The target is a cytosolic fatty-acid binding protein domain from the snail Pomacea canaliculata: MESLLGKWQVINSESEGLDEYFRKNDTPAEDRYALTSTQWTQSFLKDGDQWVSETAYGEIKDTLKFKLGQEVTHTTLRGKSLVGTFNIKDNKLVGSGTEDGIPFSSCDYVADGKLRAAFTLNGATAKFLLRKV

The starting design is a 67-residue minibinder: VEEESSSSEEEEEEEEQEMLQIFIEMMQMLRLLLRLAEKNGNPELTAIVRELLKVLREILEKMAKQQ

Modelled complex:
Amino acid sequence: MESLLGKWQVINSESEGLDEYFRKNDTPAEDRYALTSTQWTQSFLKDGDQWVSETAYGEIKDTLKFKLGQEVTHTTLRGKSLVGTFNIKDNKLVGSGTEDGIPFSSCDYVADGKLRAAFTLNGATAKFLLRKV
Amino acid sequence: VEEESSSSEEEEEEEEQEMLQIFIEMMQMLRLLLRLAEKNGNPELTAIVRELLKVLREILEKMAKQQ
Repeated sequence: MESLLGKWQVINSESEGLDEYFRKNDTPAEDRYALTSTQWTQSFLKDGDQWVSETAYGEIKDTLKFKLGQEVTHTTLRGKSLVGTFNIKDNKLVGSGTEDGIPFSSCDYVADGKLRAAFTLNGATAKFLLRKV
Repeated sequence: VEEESSSSEEEEEEEEQEMLQIFIEMMQMLRLLLRLAEKNGNPELTAIVRELLKVLREILEKMAKQQ
């Protein structure tokens, strides 16, 4: 799990499932183009038993702090209430819960030196590949 | 000659991507302002920022599709 730590930058050409994800979730334009058309980053760090996850679109940042197995409530950049629990399973960081009452799940892991991230909301999955920076 | 043309096109595309990124960041900041206006019970500011975001989303769609 130490392999997740650090800063990762999206490889936009490798993203998958975004059109269906955006359609099913009525994703507004500024969020769609932030995810598809910026060089956004994902970082993980650990401070004791606390994880800090940060998604950044330049100067705009979404920072989530959590402890494994403990439910967390977080207000996303879209103003949505995420309530979830994150755990380690098979060297993958897996999350589950709700976002504004809609079930979500997530999975983040490193393979072949790259971060593979998936986020499922409302039955649609967005997948990303990120290079370490 | 062809190298210069190719290099010039890459420069223009990079500048367009930077402008798109700045526009996206601006819209994200306006959405944060909207949340603060709603939280603080400022209905006039809330209504104005909502309408501004609606118009800016249409502009963003056009900007991104021109690429």

The site centres on a helical stretch of the target that carries Ala29, Glu30, Asp31, Arg32, Tyr33, Ala34 and Ser37. Around it lie the target's Pro28 and Thr38, the segment from Tyr57 to Ile60, and the segment from Leu77 to Gly79. Charged side chains sit among nonpolar surfaces here, and the binder meets them with two helices. All the structures and binding effects below come from computation, and none has been measured.

## Mutant 1: positions 28 and 57

Given lysine in place of Gln28 and tryptophan in place of Arg57, the model expects weaker binding than for the starting design. In the binder's first helix, Gln28 hydrogen-bonds to the target's Asp31 and rests against its Ile60. In the second, Arg57 lies on the target's Pro28 and forms a salt bridge with its Glu30. The mutant has no reliable placement on the target, so its new contacts are unknown. Tryptophan cannot keep the salt bridge, but either mutation could be responsible.

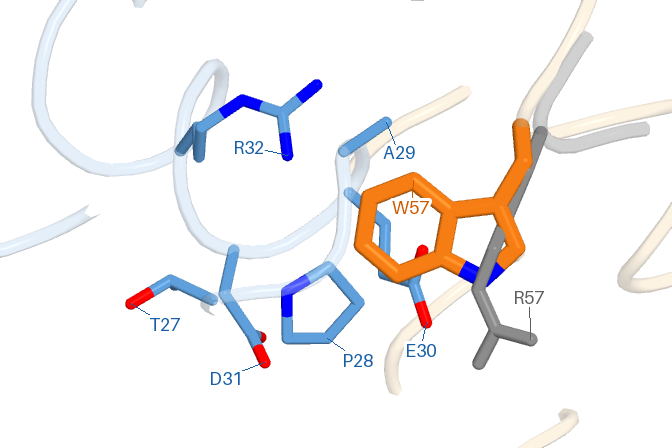
Tryptophan in place of binder Arg57, with the mutant laid onto the earlier design's pose near target Pro28, Ala29 and Glu30; the old side chain is gray, the new one orange and the target's residues blue. Only one of the repeated predictions is pictured each time, with dashes for its possible hydrogen bonds; the description keeps to bonds found in a majority of the models.

## Mutant 2: position 20

Methionine in place of Leu20 versus the best design so far: the predicted advantage stays with the starting design. Leu20, in the binder's first helix, only grazes the target's Ser37. With the longer, more flexible methionine, the model cannot settle on a bound arrangement. So faint an original contact does not explain the loss.

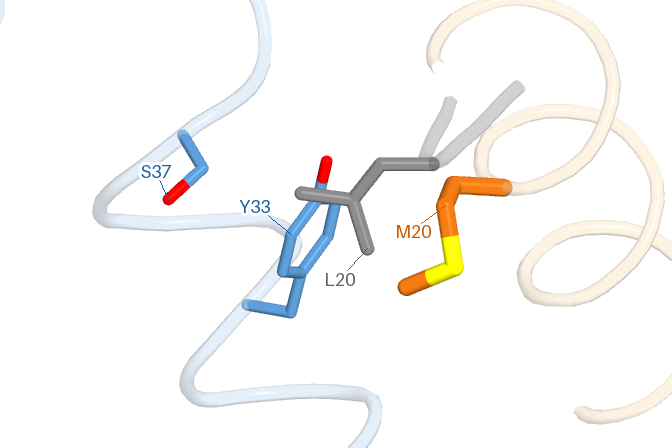
Methionine in place of binder Leu20, near target Tyr33 and Ser37.

## Mutant 3: positions 28 and 61

The mutant with histidine in place of Gln28 and leucine in place of Glu61 is predicted to be an impaired binder. Glu61, in the binder's second helix, touches the target's Ala29, pairs with its Arg32 and hydrogen-bonds to its Tyr33. Leucine can form neither polar link, and histidine may not reproduce the glutamine's bond to target Asp31. No dependable complex emerges, and the two effects cannot be separated.

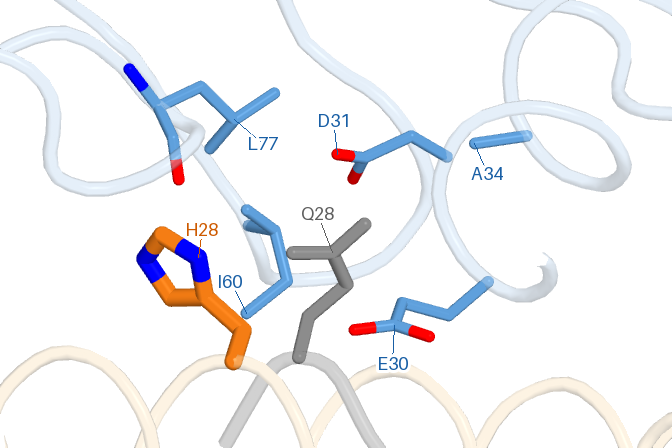
Histidine in place of binder Gln28, near target Asp31, Ile60 and Leu77.

## Mutant 4: position 17

Given histidine in place of Gln17, the model expects diminished binding. Gln17 sits in the binder's first helix at the edge of the interface, brushing the target's Ser37. The mutant's position on the target is uncertain. A flexible amide may suit this edge better than a ring, though the contacts offer little evidence.

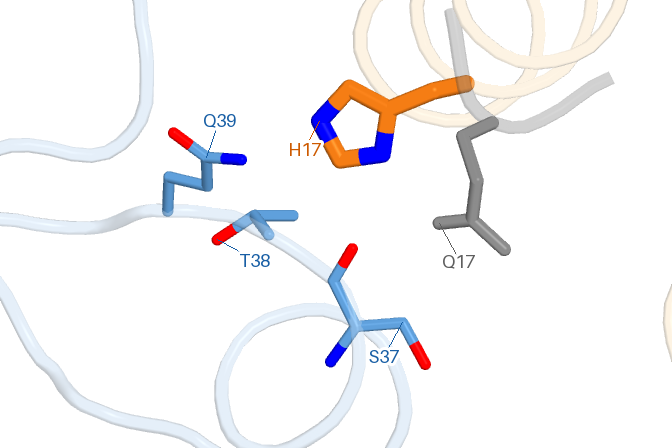
Histidine in place of binder Gln17, near target Ser37, Thr38 and Gln39.

## Mutant 5: positions 35 and 57

Lysine in place of Arg35 and tyrosine in place of Arg57, set against the best design so far, leave the predicted advantage with the starting design. Arg35, in the binder's first helix, hydrogen-bonds to the backbone of target Thr76 and lies against Gly79. Lysine keeps its charge with a different reach, while tyrosine gives up the salt bridge to target Glu30. The model finds no convincing fit. Both mutants with an aromatic residue at 57 lose, which suggests the charge matters, but each carries a second mutation.

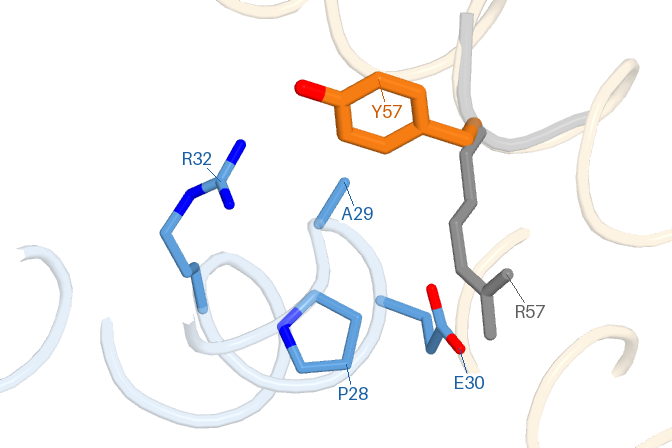
Tyrosine in place of binder Arg57, with the mutant laid onto the earlier design's pose near target Pro28, Ala29 and Glu30.

## Mutant 6: position 31

For tyrosine in place of Arg31, the computed verdict is a poorer binder. From the binder's first helix, Arg31 forms salt bridges with the target's Glu30 and Asp31 and lies alongside its Arg78. The mutant cannot be placed with confidence. The likely reason is that a neutral ring leaves these neighbouring acids without the positive partner they share.

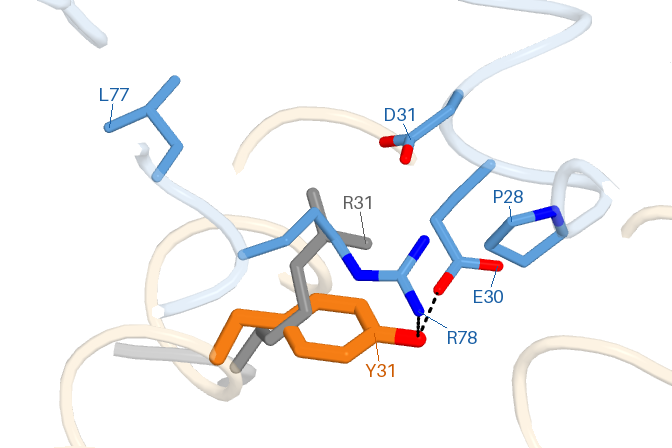
Tyrosine in place of binder Arg31, near target Glu30, Asp31 and Arg78.

## Mutant 7: position 25

With leucine in place of Glu25, the model expects binding to weaken. Glu25, in the binder's first helix, rests on the target's Ile60, so a hydrophobic replacement looks chemically reasonable. Yet no trustworthy bound structure results. The packing contact alone does not account for this; glutamate's reach or polar tip may matter.

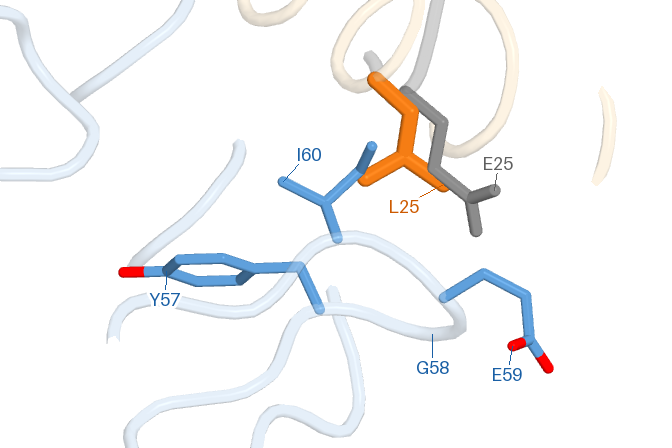
Leucine in place of binder Glu25, near target Tyr57, Glu59 and Ile60.

## Mutant 8: positions 35 and 67

Asparagine in place of Arg35 and arginine in place of Gln67 versus the best design so far: a large predicted advantage to the mutant. The binder's Asn35 hydrogen-bonds to the backbone of target Leu77, where the arginine bonded to that of Thr76. Residue 67, at the binder's tail end, makes no lasting target contact in either form. Elsewhere, binder Gln17 gains a hydrogen bond to the backbone of target Ser37, and binder Arg31 now lies against target Leu77.

A short, neutral side chain may let the helix settle closer to this loop, which carries the target's positive Arg78. Neither mutation is tested alone, however, so the credit belongs to the pair. Both are carried forward.

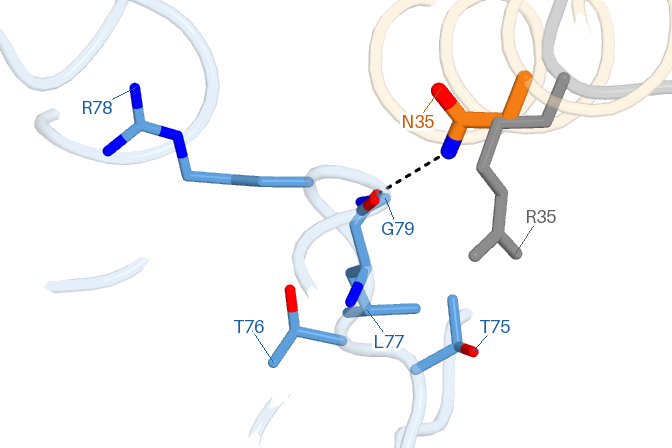
Asparagine in place of binder Arg35, near target Thr76, Leu77, Arg78 and Gly79.

## Mutant 9: positions 32 and 61

The mutant with proline in place of Leu32 and aspartate in place of Glu61 is predicted to be severely impaired relative to the best design so far. Binder Leu32 lies against the target's Leu77, and proline both shrinks that nonpolar surface and tends to break helices. Aspartate keeps the charge at 61 but may be too short to reach target Arg32 and Tyr33. With no reliable complex to inspect, either or both could be the cause.

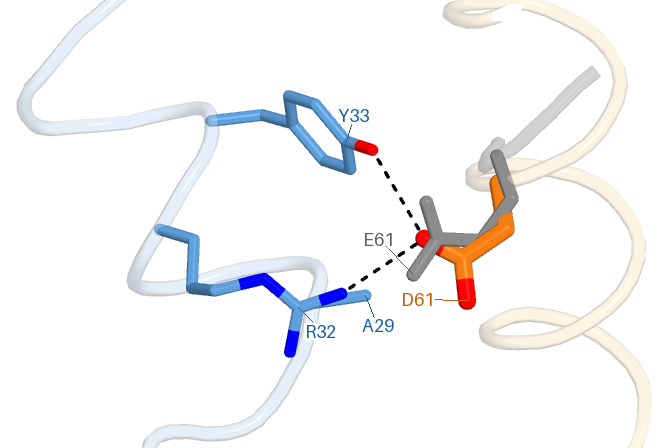
Aspartate in place of binder Glu61, near target Ala29, Arg32 and Tyr33.

## Mutant 10: position 24

Given phenylalanine in place of Ile24, the model expects greatly diminished binding. Ile24, in the binder's first helix, nestles against the target's Tyr33, Ala34 and Thr38. The mutant has no well-defined bound position. Since both side chains are hydrophobic, the problem is probably shape: the space that holds isoleucine seems too tight for a ring.

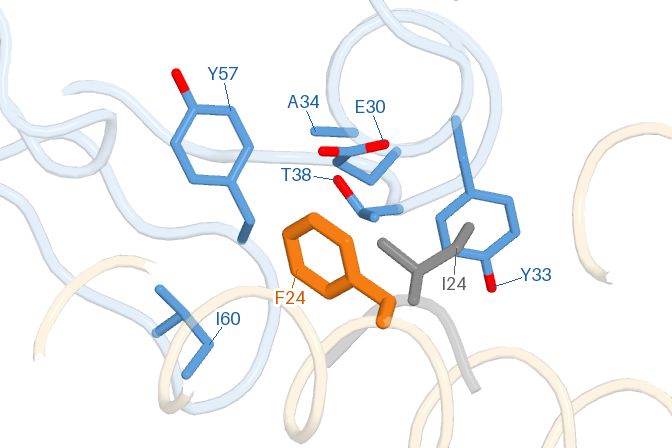
Phenylalanine in place of binder Ile24, near target Tyr33, Ala34 and Thr38.

## Mutant 11: positions 28 and 35

Isoleucine in place of Gln28 and aspartate in place of Asn35, compared with the best design so far, put the mutant at a predicted disadvantage. Binder Ile28 keeps contact with target Ile60 and adds Leu77, but gives up the hydrogen bond to Asp31. Binder Asp35 touches target Gly79 and lacks the asparagine's bond to the Leu77 backbone. The binder's Arg31 also draws away from target Leu77 and Arg78, and its Arg57 from target Ala29. The added nonpolar contact apparently does not repay these losses, though each mutation's share is unknown.

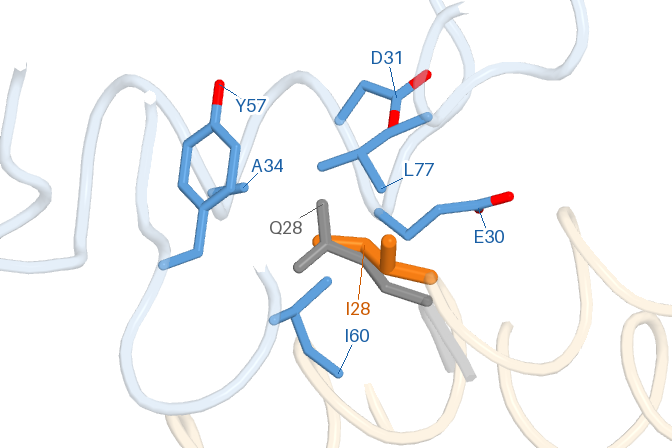
Isoleucine in place of binder Gln28, near target Asp31, Ile60 and Leu77.

## Mutant 12: positions 25 and 60

For leucine in place of Glu25 and isoleucine in place of Leu60, the computed verdict is a much poorer binder. In the best design so far, Glu25 hydrogen-bonds to the backbone of target Glu59 as well as touching Ile60, and leucine's side chain cannot make that bond. The binder's Leu60, in its second helix, lies across the target's Ala29, Glu30 and Tyr33. The model cannot place the mutant reliably. Leucine at 25 is already unfavorable in the starting design, so this pair does not reveal the effect at 60.

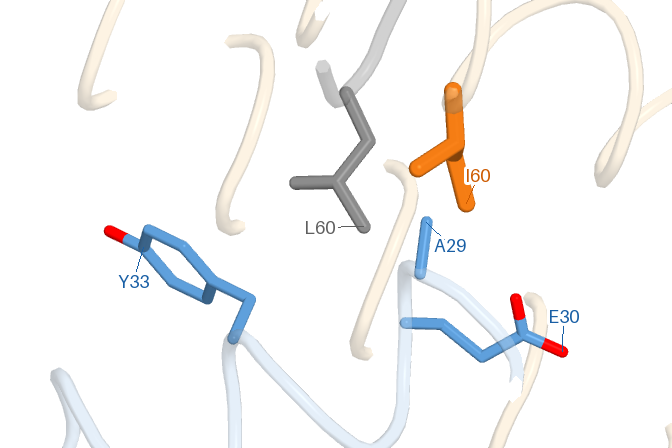
Isoleucine in place of binder Leu60, near target Ala29, Glu30 and Tyr33.

## Mutant 13: position 27

With leucine in place of Met27, the model expects improved binding. Both side chains reach from the binder's first helix to rest on the target's Glu30, and binder Asn35 actually loses its hydrogen bond to the Leu77 backbone. The contacts therefore do not explain the gain. Leucine is less flexible than methionine and well suited to a helix, so it may offer a steadier surface. Leu27 is carried forward.

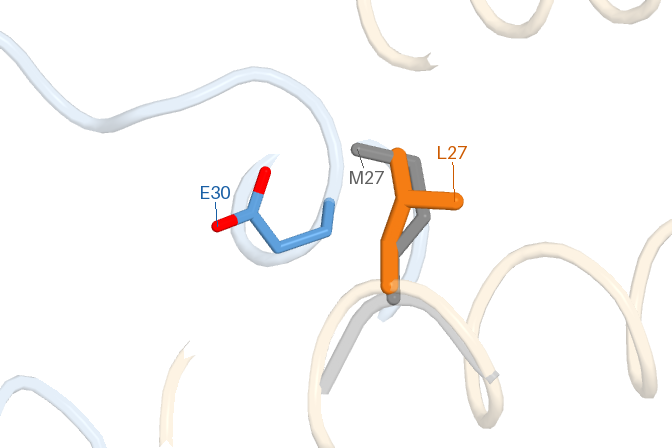
Leucine in place of binder Met27, beside target Glu30.

## Mutant 14: position 27

Isoleucine in place of Leu27 versus the best design so far: the predicted advantage goes to leucine. The contact with target Glu30 persists, so the difference may lie in shape. Isoleucine branches right next to the backbone, which helices accommodate less readily, whereas leucine branches farther out.

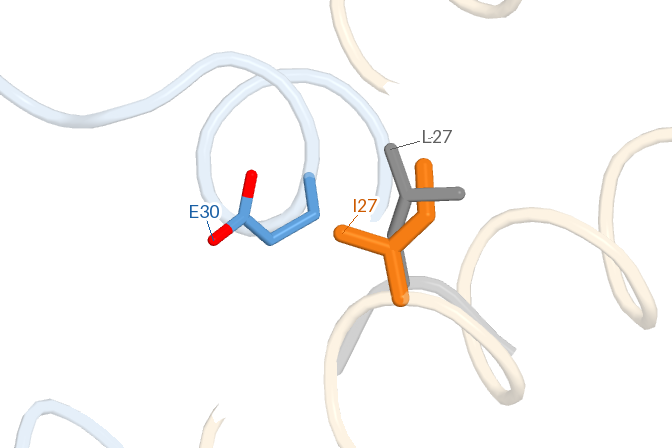
Isoleucine in place of binder Leu27, beside target Glu30.

## Mutant 15: position 60

The mutant with isoleucine in place of Leu60 is predicted to be a badly impaired binder. Leucine's fit against the target's Ala29, Glu30 and Tyr33 gives way to an uncertain complex. This time the mutation stands alone, so it is enough for a large loss and could account for that of mutant 12. The two residues are the same size, which suggests that the position of the branch is critical here.

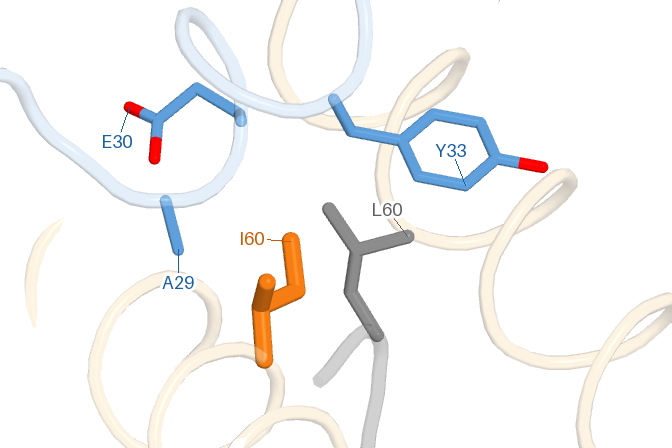
Isoleucine in place of binder Leu60, near target Ala29, Glu30 and Tyr33.

## Mutant 16: position 28

Given phenylalanine in place of Gln28, the model expects stronger binding. The glutamine touches the target's Glu30 and Ile60 and hydrogen-bonds to its Asp31. The ring gives up that bond but spreads across target Glu30, Asp31, Ala34, Ile60 and Leu77. Broad nonpolar packing probably outweighs the lost polar link. Lysine, histidine and isoleucine offer less of that surface, although each appears only alongside another mutation. Phe28 is kept.

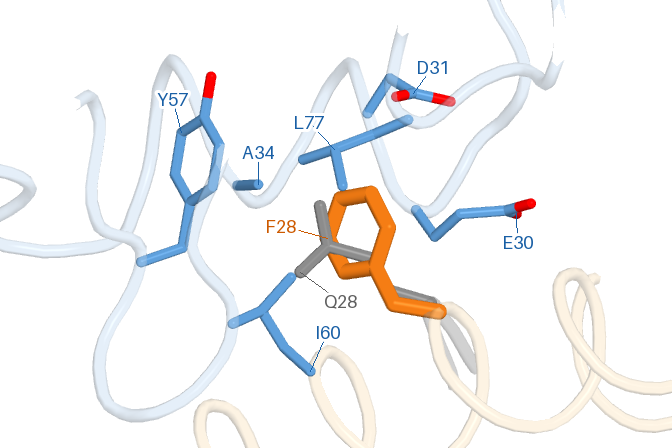
Phenylalanine in place of binder Gln28, near target Glu30, Asp31, Ala34, Ile60 and Leu77.

## The resulting design

Mutant 16 is the best design overall: VEEESSSSEEEEEEEEQEMLQIFIEMLFMLRLLLNLAEKNGNPELTAIVRELLKVLREILEKMAKQR

It differs from the start by Leu27, Phe28, Asn35 and Arg67. It is predicted to bind far better, and its interface is modelled with confidence.

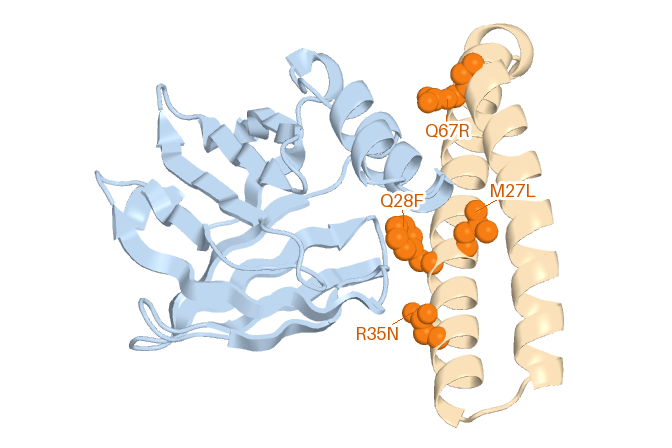
The whole final complex, with the target pale blue, the binder pale orange and the side chains that differ from the start as orange spheres.

## What this target wants

The predictions favor a nonpolar centre with closely matched shapes. On the binder, that means isoleucine at 24 against target Tyr33 and Ala34, leucine at 27 beside Glu30, phenylalanine at 28 reaching Ile60 and Leu77, and leucine at 60 across Ala29, Glu30 and Tyr33. Binder Met29 and Ala64 add contact with target Ile60 and Tyr33, respectively, but are untested.

Around that centre, they favor complementary charges and backbone hydrogen bonds. Binder Arg31 pairs with target Glu30 and Asp31, binder Arg57 with Glu30, and binder Glu61 with Arg32 while also bonding to Tyr33. The binder's Gln17, Gln21, Glu25 and Arg31 bond to the target backbone at Ser37, Tyr57, Glu59 and Leu77, respectively. Asparagine at 35 is favored together with arginine at 67, though neither holds a steady target contact in the final model.

The clearest things to avoid in the binder are phenylalanine at 24 and isoleucine at 60, followed by histidine at 17, methionine at 20, leucine at 25, isoleucine at 27 and tyrosine at 31. Proline at 32, aromatic residues at 57 and replacements for Glu61 also look unfavorable, on the weaker evidence of paired mutations.